# Engineering a nanobody against AB57_1130

The target is the UPF0102 protein AB57_1130 of *Acinetobacter baumannii*.

Target sequence: MLVAQQLGQWAEQTALKLLKEQNYEWVASNYHSRRGEVDLIVKRGNELIFVEVKARGQGNYGQACEMVTLSKQKKIIKTAMRFLQRYPSYQDFYCRFDVICFDFPQKIAKTVQQDFSKFHYDLQWIENAFTLD

Starting nanobody, numbered sequentially along the chain: QVQLVESGGGLVQAGGSLRLSCAASGATLTISYMTWFRQAPGKEREFVAAVYWSKGSDTYLPSVKGRFTISRDNAKNTVYLQMSSLKPEDTAVYYCGGLIRGLGGKGFFKAYWGQGTQVTVSS

All structures and changes in binding described here are computed predictions rather than measurements.

## Mutant 1

With p.Tyr33His/p.Ser54Pro/p.Ala111Leu, predicted binding is sharply reduced, so the starting design remains the running best. In CDR1, Tyr33 lies against target Ile77, Met81 and Leu132, whereas the smaller histidine reaches only Ile77. This loss of hydrophobic cover may outweigh the closer packing of binder Leu111, although Pro54 could also contribute.

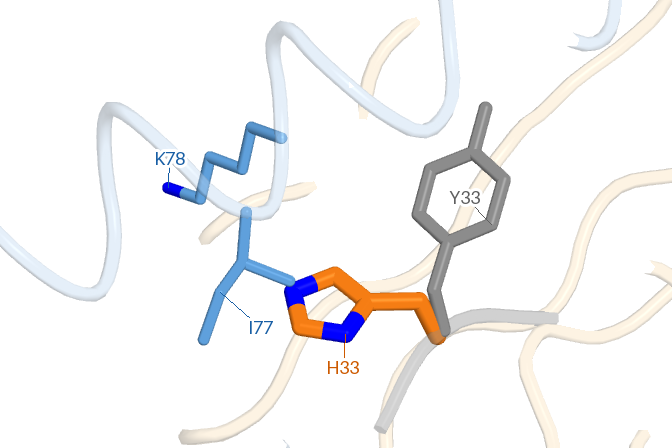
Edit p.Tyr33His near target Ile77 and Lys78, with the old binder superposed on the new pose (old side chain gray, new orange, target blue). Here and below, any dashes link polar atoms that lie close in one sampled model; the text goes by what most predictions agree on, which may be fewer bonds.

## Mutant 2

The calculation strongly disfavors p.Tyr52Trp/p.Gly98Asn/p.Lys110His. Beforehand, Tyr52 in CDR2 meets target Lys74 and Ile77, and Lys110 in CDR3 meets target Asp92 and Tyr94. The mutant cannot be placed reliably, so its contacts offer no explanation.

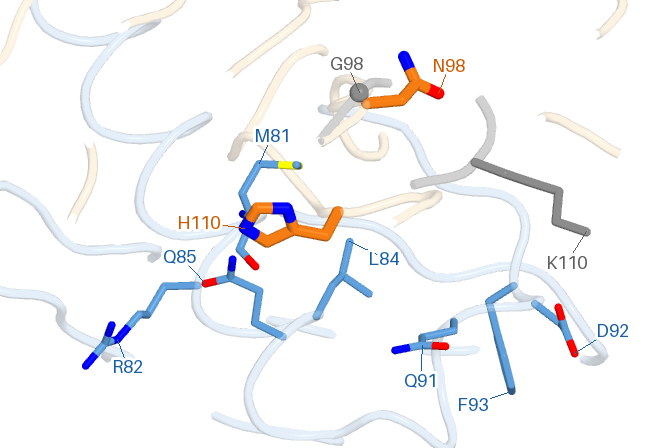
Edits p.Lys110His/p.Gly98Asn, superposed on the earlier design's pose, near target Met81, Asp92 and Phe93.

## Mutant 3

The CDR3 edits p.Arg101Tyr/p.Gly105Lys/p.Phe108Tyr are expected to enhance affinity, and they enter the running best. Binder position 101 gives up its salt bridge to target Asp133, while Lys105 forms one to target Glu47 and rests against Tyr94. Binder Tyr108 preserves the ring's packing and adds hydrogen bonds to target Glu47 and Arg96. These polar additions plausibly suit the charged strand surface.

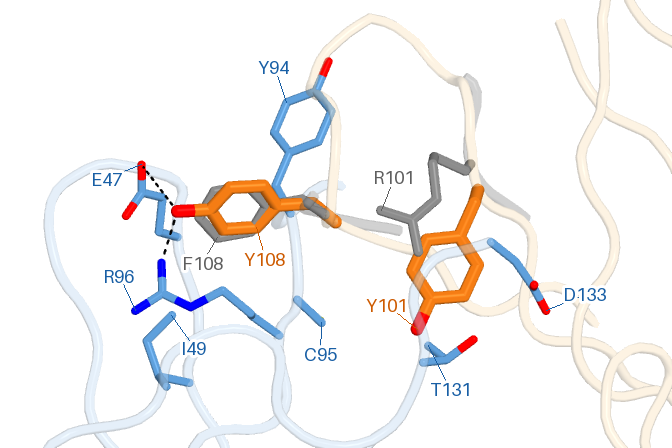
Edits p.Phe108Tyr/p.Arg101Tyr with target Glu47, Tyr94, Arg96 and Asp133.

## Mutant 4

The combination p.Thr35Arg/p.Ser54Gly/p.Gly107Ser is predicted to be damaging and is dropped. Glycine at binder position 54 removes a hydrogen bond to target Asp133, and Arg35 brings a charged side chain against the target's nonpolar Met81. Either could be costly. Binder Ser107, like the glycine before it, only grazes the target.

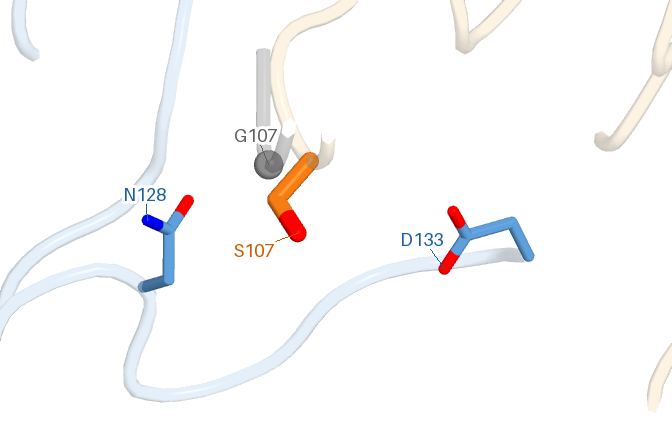
Edit p.Gly107Ser with target Asn128 and Asp133.

## Mutant 5

Predicted binding is improved by p.Tyr52Phe/p.Lys55Ser/p.Ser57Asp, and all three CDR2 edits are carried forward. Phe52 keeps the tyrosine's contacts with target Lys74 and Ile77 and extends to Lys78. Binder Asp57 replaces a hydrogen bond to target Lys74 with a salt bridge, while Ser55 loses contact with target Leu70. A nonpolar ring beside an acid may complement this lysine-bearing helix.

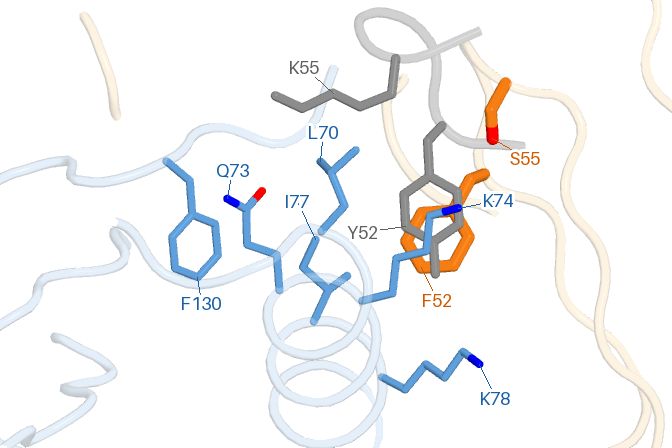
Edits p.Tyr52Phe/p.Lys55Ser with target Leu70, Lys74, Ile77 and Lys78.

## Mutant 6

The edits p.Asp57Gln/p.Leu99Trp/p.Phe109Met are expected to reduce affinity. In CDR3, Phe109 touches target Phe50, Cys95, Arg96, Phe97 and Leu132; methionine retains only the Phe97 contact and the backbone hydrogen bond to Cys95. Binder Gln57 also forfeits the salt bridge. The broader contacts of binder Trp99 apparently fail to compensate.

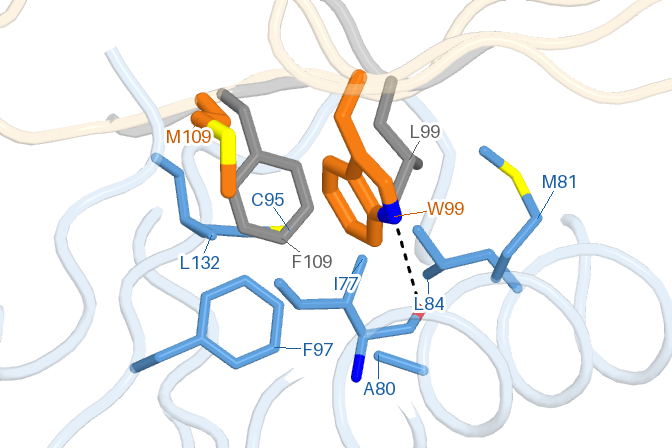
Edits p.Phe109Met/p.Leu99Trp with target Met81, Cys95, Phe97 and Leu132.

## Mutant 7

Introducing p.Phe52Asp/p.Ser54Tyr/p.Tyr108Gln is predicted to be severely damaging. Binder Asp52 abandons the target helix from Lys74 to Lys78. Binder Gln108 keeps only target Tyr94, losing the hydrogen bonds to Glu47 and Arg96. Removing both rings probably weakens two separate parts of the interface.

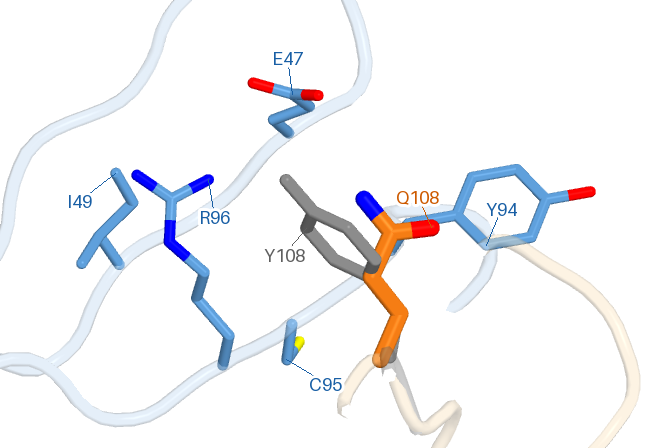
Edit p.Tyr108Gln with target Glu47, Tyr94 and Arg96.

## Mutant 8

The set p.Phe52Tyr/p.Ser54Ile/p.Phe109Leu is disfavored by the calculation. Binder Tyr52 gains a hydrogen bond to the backbone of target Lys74 but leaves Lys78. Binder Leu109 holds its backbone bond yet packs only against target Phe97, as methionine does. Hydrophobicity alone may not replace the broad phenyl ring.

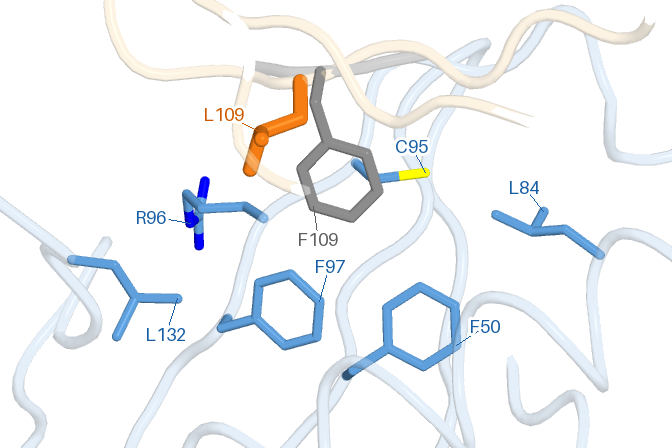
Edit p.Phe109Leu with target Phe50, Cys95, Phe97 and Leu132.

## Mutant 9

For p.Phe52Leu/p.Asp57Phe/p.Ala111Val, predicted binding is reduced. Binder Leu52 and Phe57 both settle against target Leu70 and Lys74, giving up the salt bridge and position 52's contacts with target Ile77 and Lys78. These losses seem to outweigh the new contact between binder Val111 and target Met81.

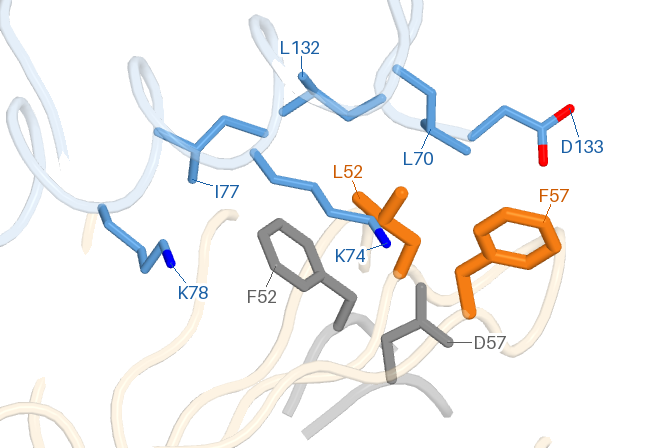
Edits p.Phe52Leu/p.Asp57Phe with target Leu70, Lys74, Ile77 and Lys78.

## Mutant 10

The combination p.Ser32Gly/p.Gly102Ser/p.Ala111Val is predicted to be advantageous and becomes the running best. In CDR3, Ala111 packs against target Leu84 alone, while the branched valine also reaches Met81 and Gln91. Binder Gly32 and Ser102 make little or no contact. Fuller packing is a possible explanation, but valine's contribution is not isolated.

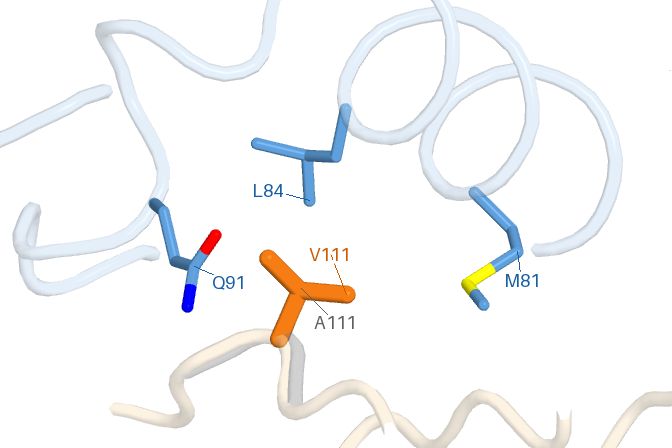
Edit p.Ala111Val with target Met81, Leu84 and Gln91.

## Mutant 11

The calculation disfavors p.Phe52Thr/p.Gly104Ser/p.Phe109His. The short binder Thr52 scarcely reaches the helix that phenylalanine covers. Binder His109 keeps its backbone bond and its contact with target Leu132, but stops packing against Cys95 and Phe97. A smaller, polar ring appears less suited to this nonpolar patch.

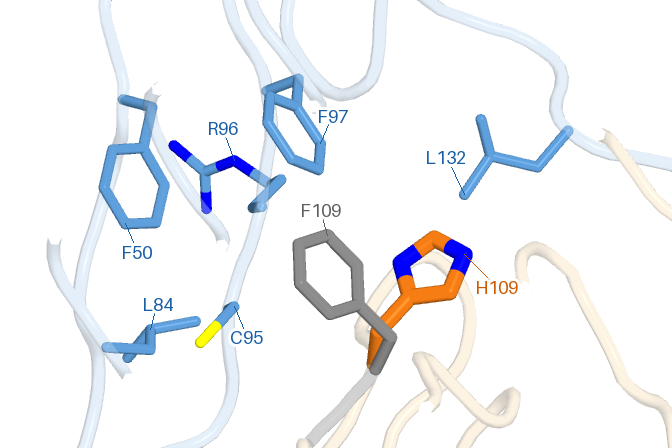
Edit p.Phe109His with target Cys95, Phe97 and Leu132.

## Mutant 12

Together, p.Leu99Asn/p.Gly107Lys/p.Phe109Tyr are expected to reduce affinity greatly. Binder Asn99 loses leucine's contact with target Met81. Binder Lys107 loses glycine's backbone hydrogen bond to target Asn128 and puts a positive charge near target Arg96. Because binder Tyr109 preserves the earlier contacts, lost packing and repulsion are likelier causes, though its hydroxyl could carry a cost.

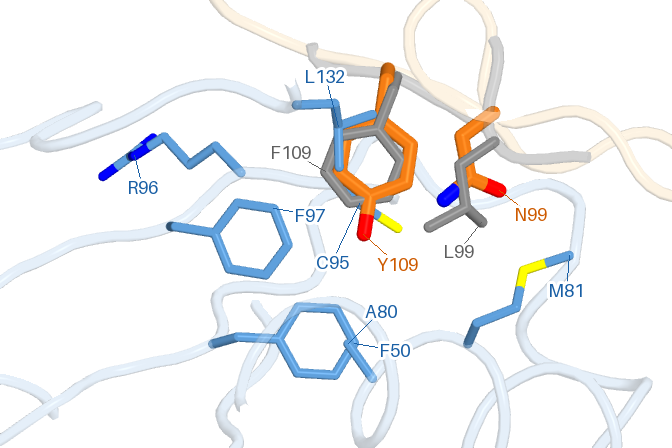
Edits p.Phe109Tyr/p.Leu99Asn with target Met81, Cys95, Phe97 and Leu132.

## Mutant 13

Predicted binding is much reduced by p.Tyr33His/p.Phe52Ile/p.Lys110Gln. Binder His33 again holds only target Ile77, and binder Ile52 merely brushes Lys74 on the same helix. Binder Gln110 bonds to the backbone of target Asp92 but loses Phe93. Thinner aromatic cover of the helix plausibly explains much of the decline.

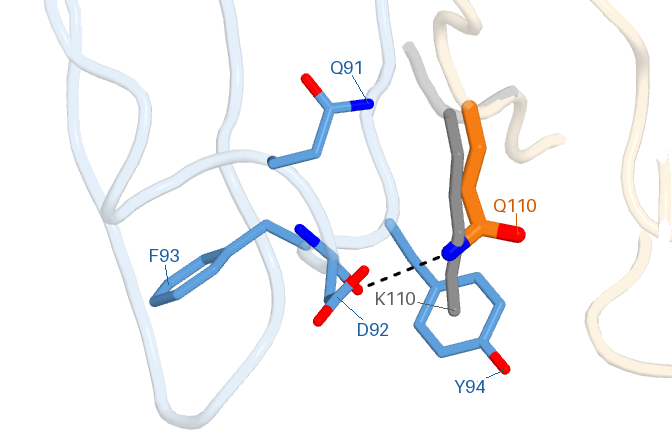
Edit p.Lys110Gln with target Asp92, Phe93 and Tyr94.

## Mutant 14

The edits p.Gly97Ala/p.Tyr108Lys/p.Phe109Gly are predicted to be highly damaging. Binder Lys108 forms a salt bridge to target Glu47 but loses Cys95 and Arg96. Binder Gly109 retains only the backbone hydrogen bond. Charge pairing and backbone pairing seem insufficient without the two rings.

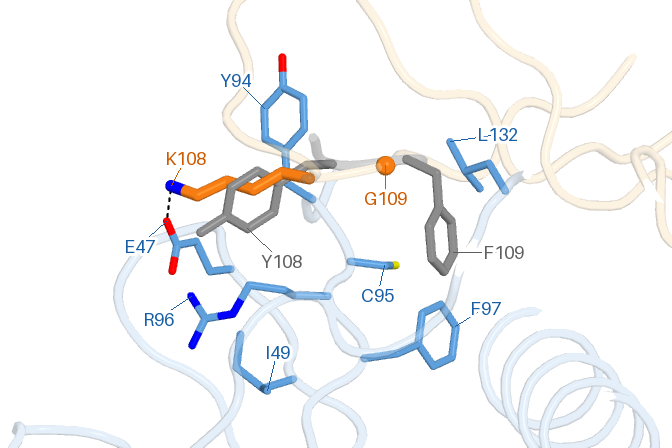
Edits p.Tyr108Lys/p.Phe109Gly with target Glu47, Cys95, Arg96 and Phe97.

## Mutant 15

The set p.Thr35Met/p.Tyr108Lys/p.Lys110His is heavily disfavored by the calculation. Binder Lys108 again pairs with target Glu47, but now sits near the like-charged Arg96, and binder Lys105 loses its own bridge. Binder His110 gives up target Asp92 and Phe93. The new ion pair may simply replace an existing one while packing is lost.

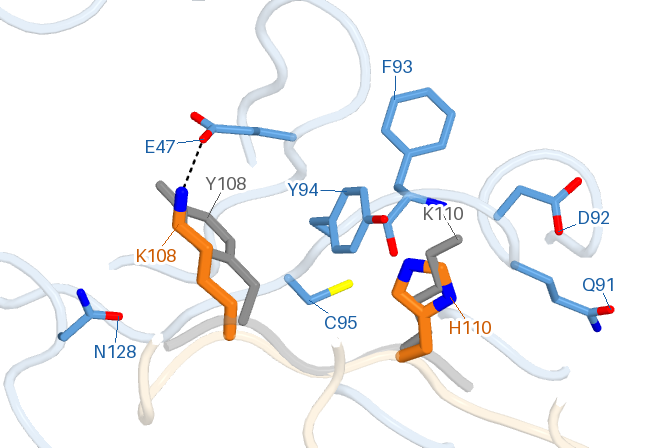
Edits p.Tyr108Lys/p.Lys110His with target Glu47, Asp92, Phe93 and Tyr94.

## Mutant 16

Introducing p.Gly97Ile/p.Gly104Met/p.Val111Ala is predicted to be tolerated, without displacing the running best. Binder Ala111 retreats to target Leu84, while binder Ile97 gains contacts with target Met81 and Gln85. One change may offset the other. Binder Met104 stays at the margin of the interface.

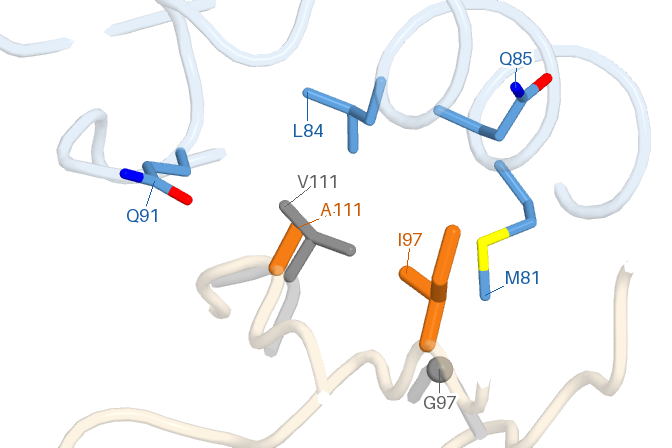
Edits p.Val111Ala/p.Gly97Ile with target Met81, Leu84, Gln85 and Gln91.

## Mutant 17

With p.Asp57Ser/p.Gly104Glu/p.Val111Ala, predicted binding is essentially unchanged, and the running best stands. Binder Ser57 makes a hydrogen bond to target Lys74 in place of the salt bridge, and binder Ala111 again covers less surface. Either these losses matter little, or gains such as binder Glu104 against target Tyr94 balance them.

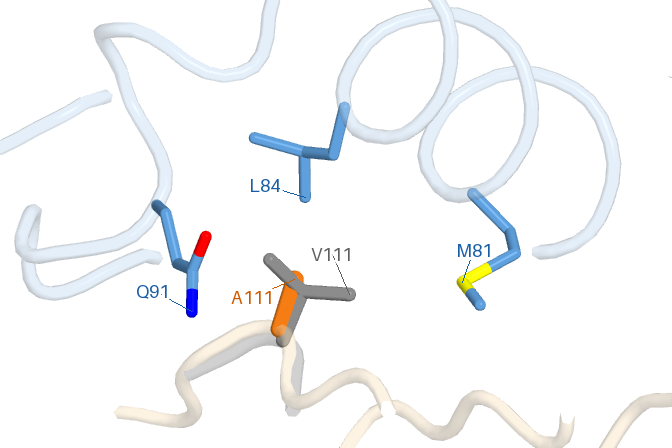
Edit p.Val111Ala with target Met81, Leu84 and Gln91.

## The overall best design

Mutant 10, which includes the edits of mutants 3 and 5, is the overall best. Its predicted binding is greatly improved over the start, and its interface is modelled with confidence.

Final sequence: QVQLVESGGGLVQAGGSLRLSCAASGATLTIGYMTWFRQAPGKEREFVAAVFWSSGDDTYLPSVKGRFTISRDNAKNTVYLQMSSLKPEDTAVYYCGGLIYSLGKKGYFKVYWGQGTQVTVSS

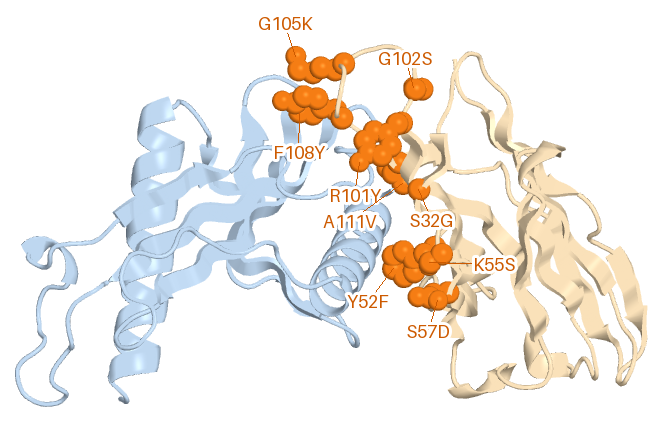
The final complex, with the target pale blue, the binder pale orange and side chains that differ from the start as orange spheres.

## What the target wants from a binder

Because the edits come in groups, preferences at single positions are inferences. On the target's helix, the predictions favor aromatic rings at binder positions 33 and 52, covering target Lys74, Ile77, Lys78 and Met81. Binder Leu99 and the framework residues Phe37 and Trp113 add nonpolar packing around target Met81. Binder Asp57 and Val111 fit well but appear replaceable by serine and alanine.

On the target's strands, the predictions favor binder Phe109, which combines hydrophobic packing with a backbone bond to target Cys95, and binder Tyr108, which combines packing with a hydrogen bond to target Arg96. Two binder lysines flank them: Lys105 pairs with target Glu47, and Lys110 lies along target Asp92 to Tyr94.

The calculation disfavors combinations that trade the rings at binder positions 33, 52, 108 or 109 for smaller or nonaromatic side chains, put asparagine at position 99, or bring positive charge close to target Arg96.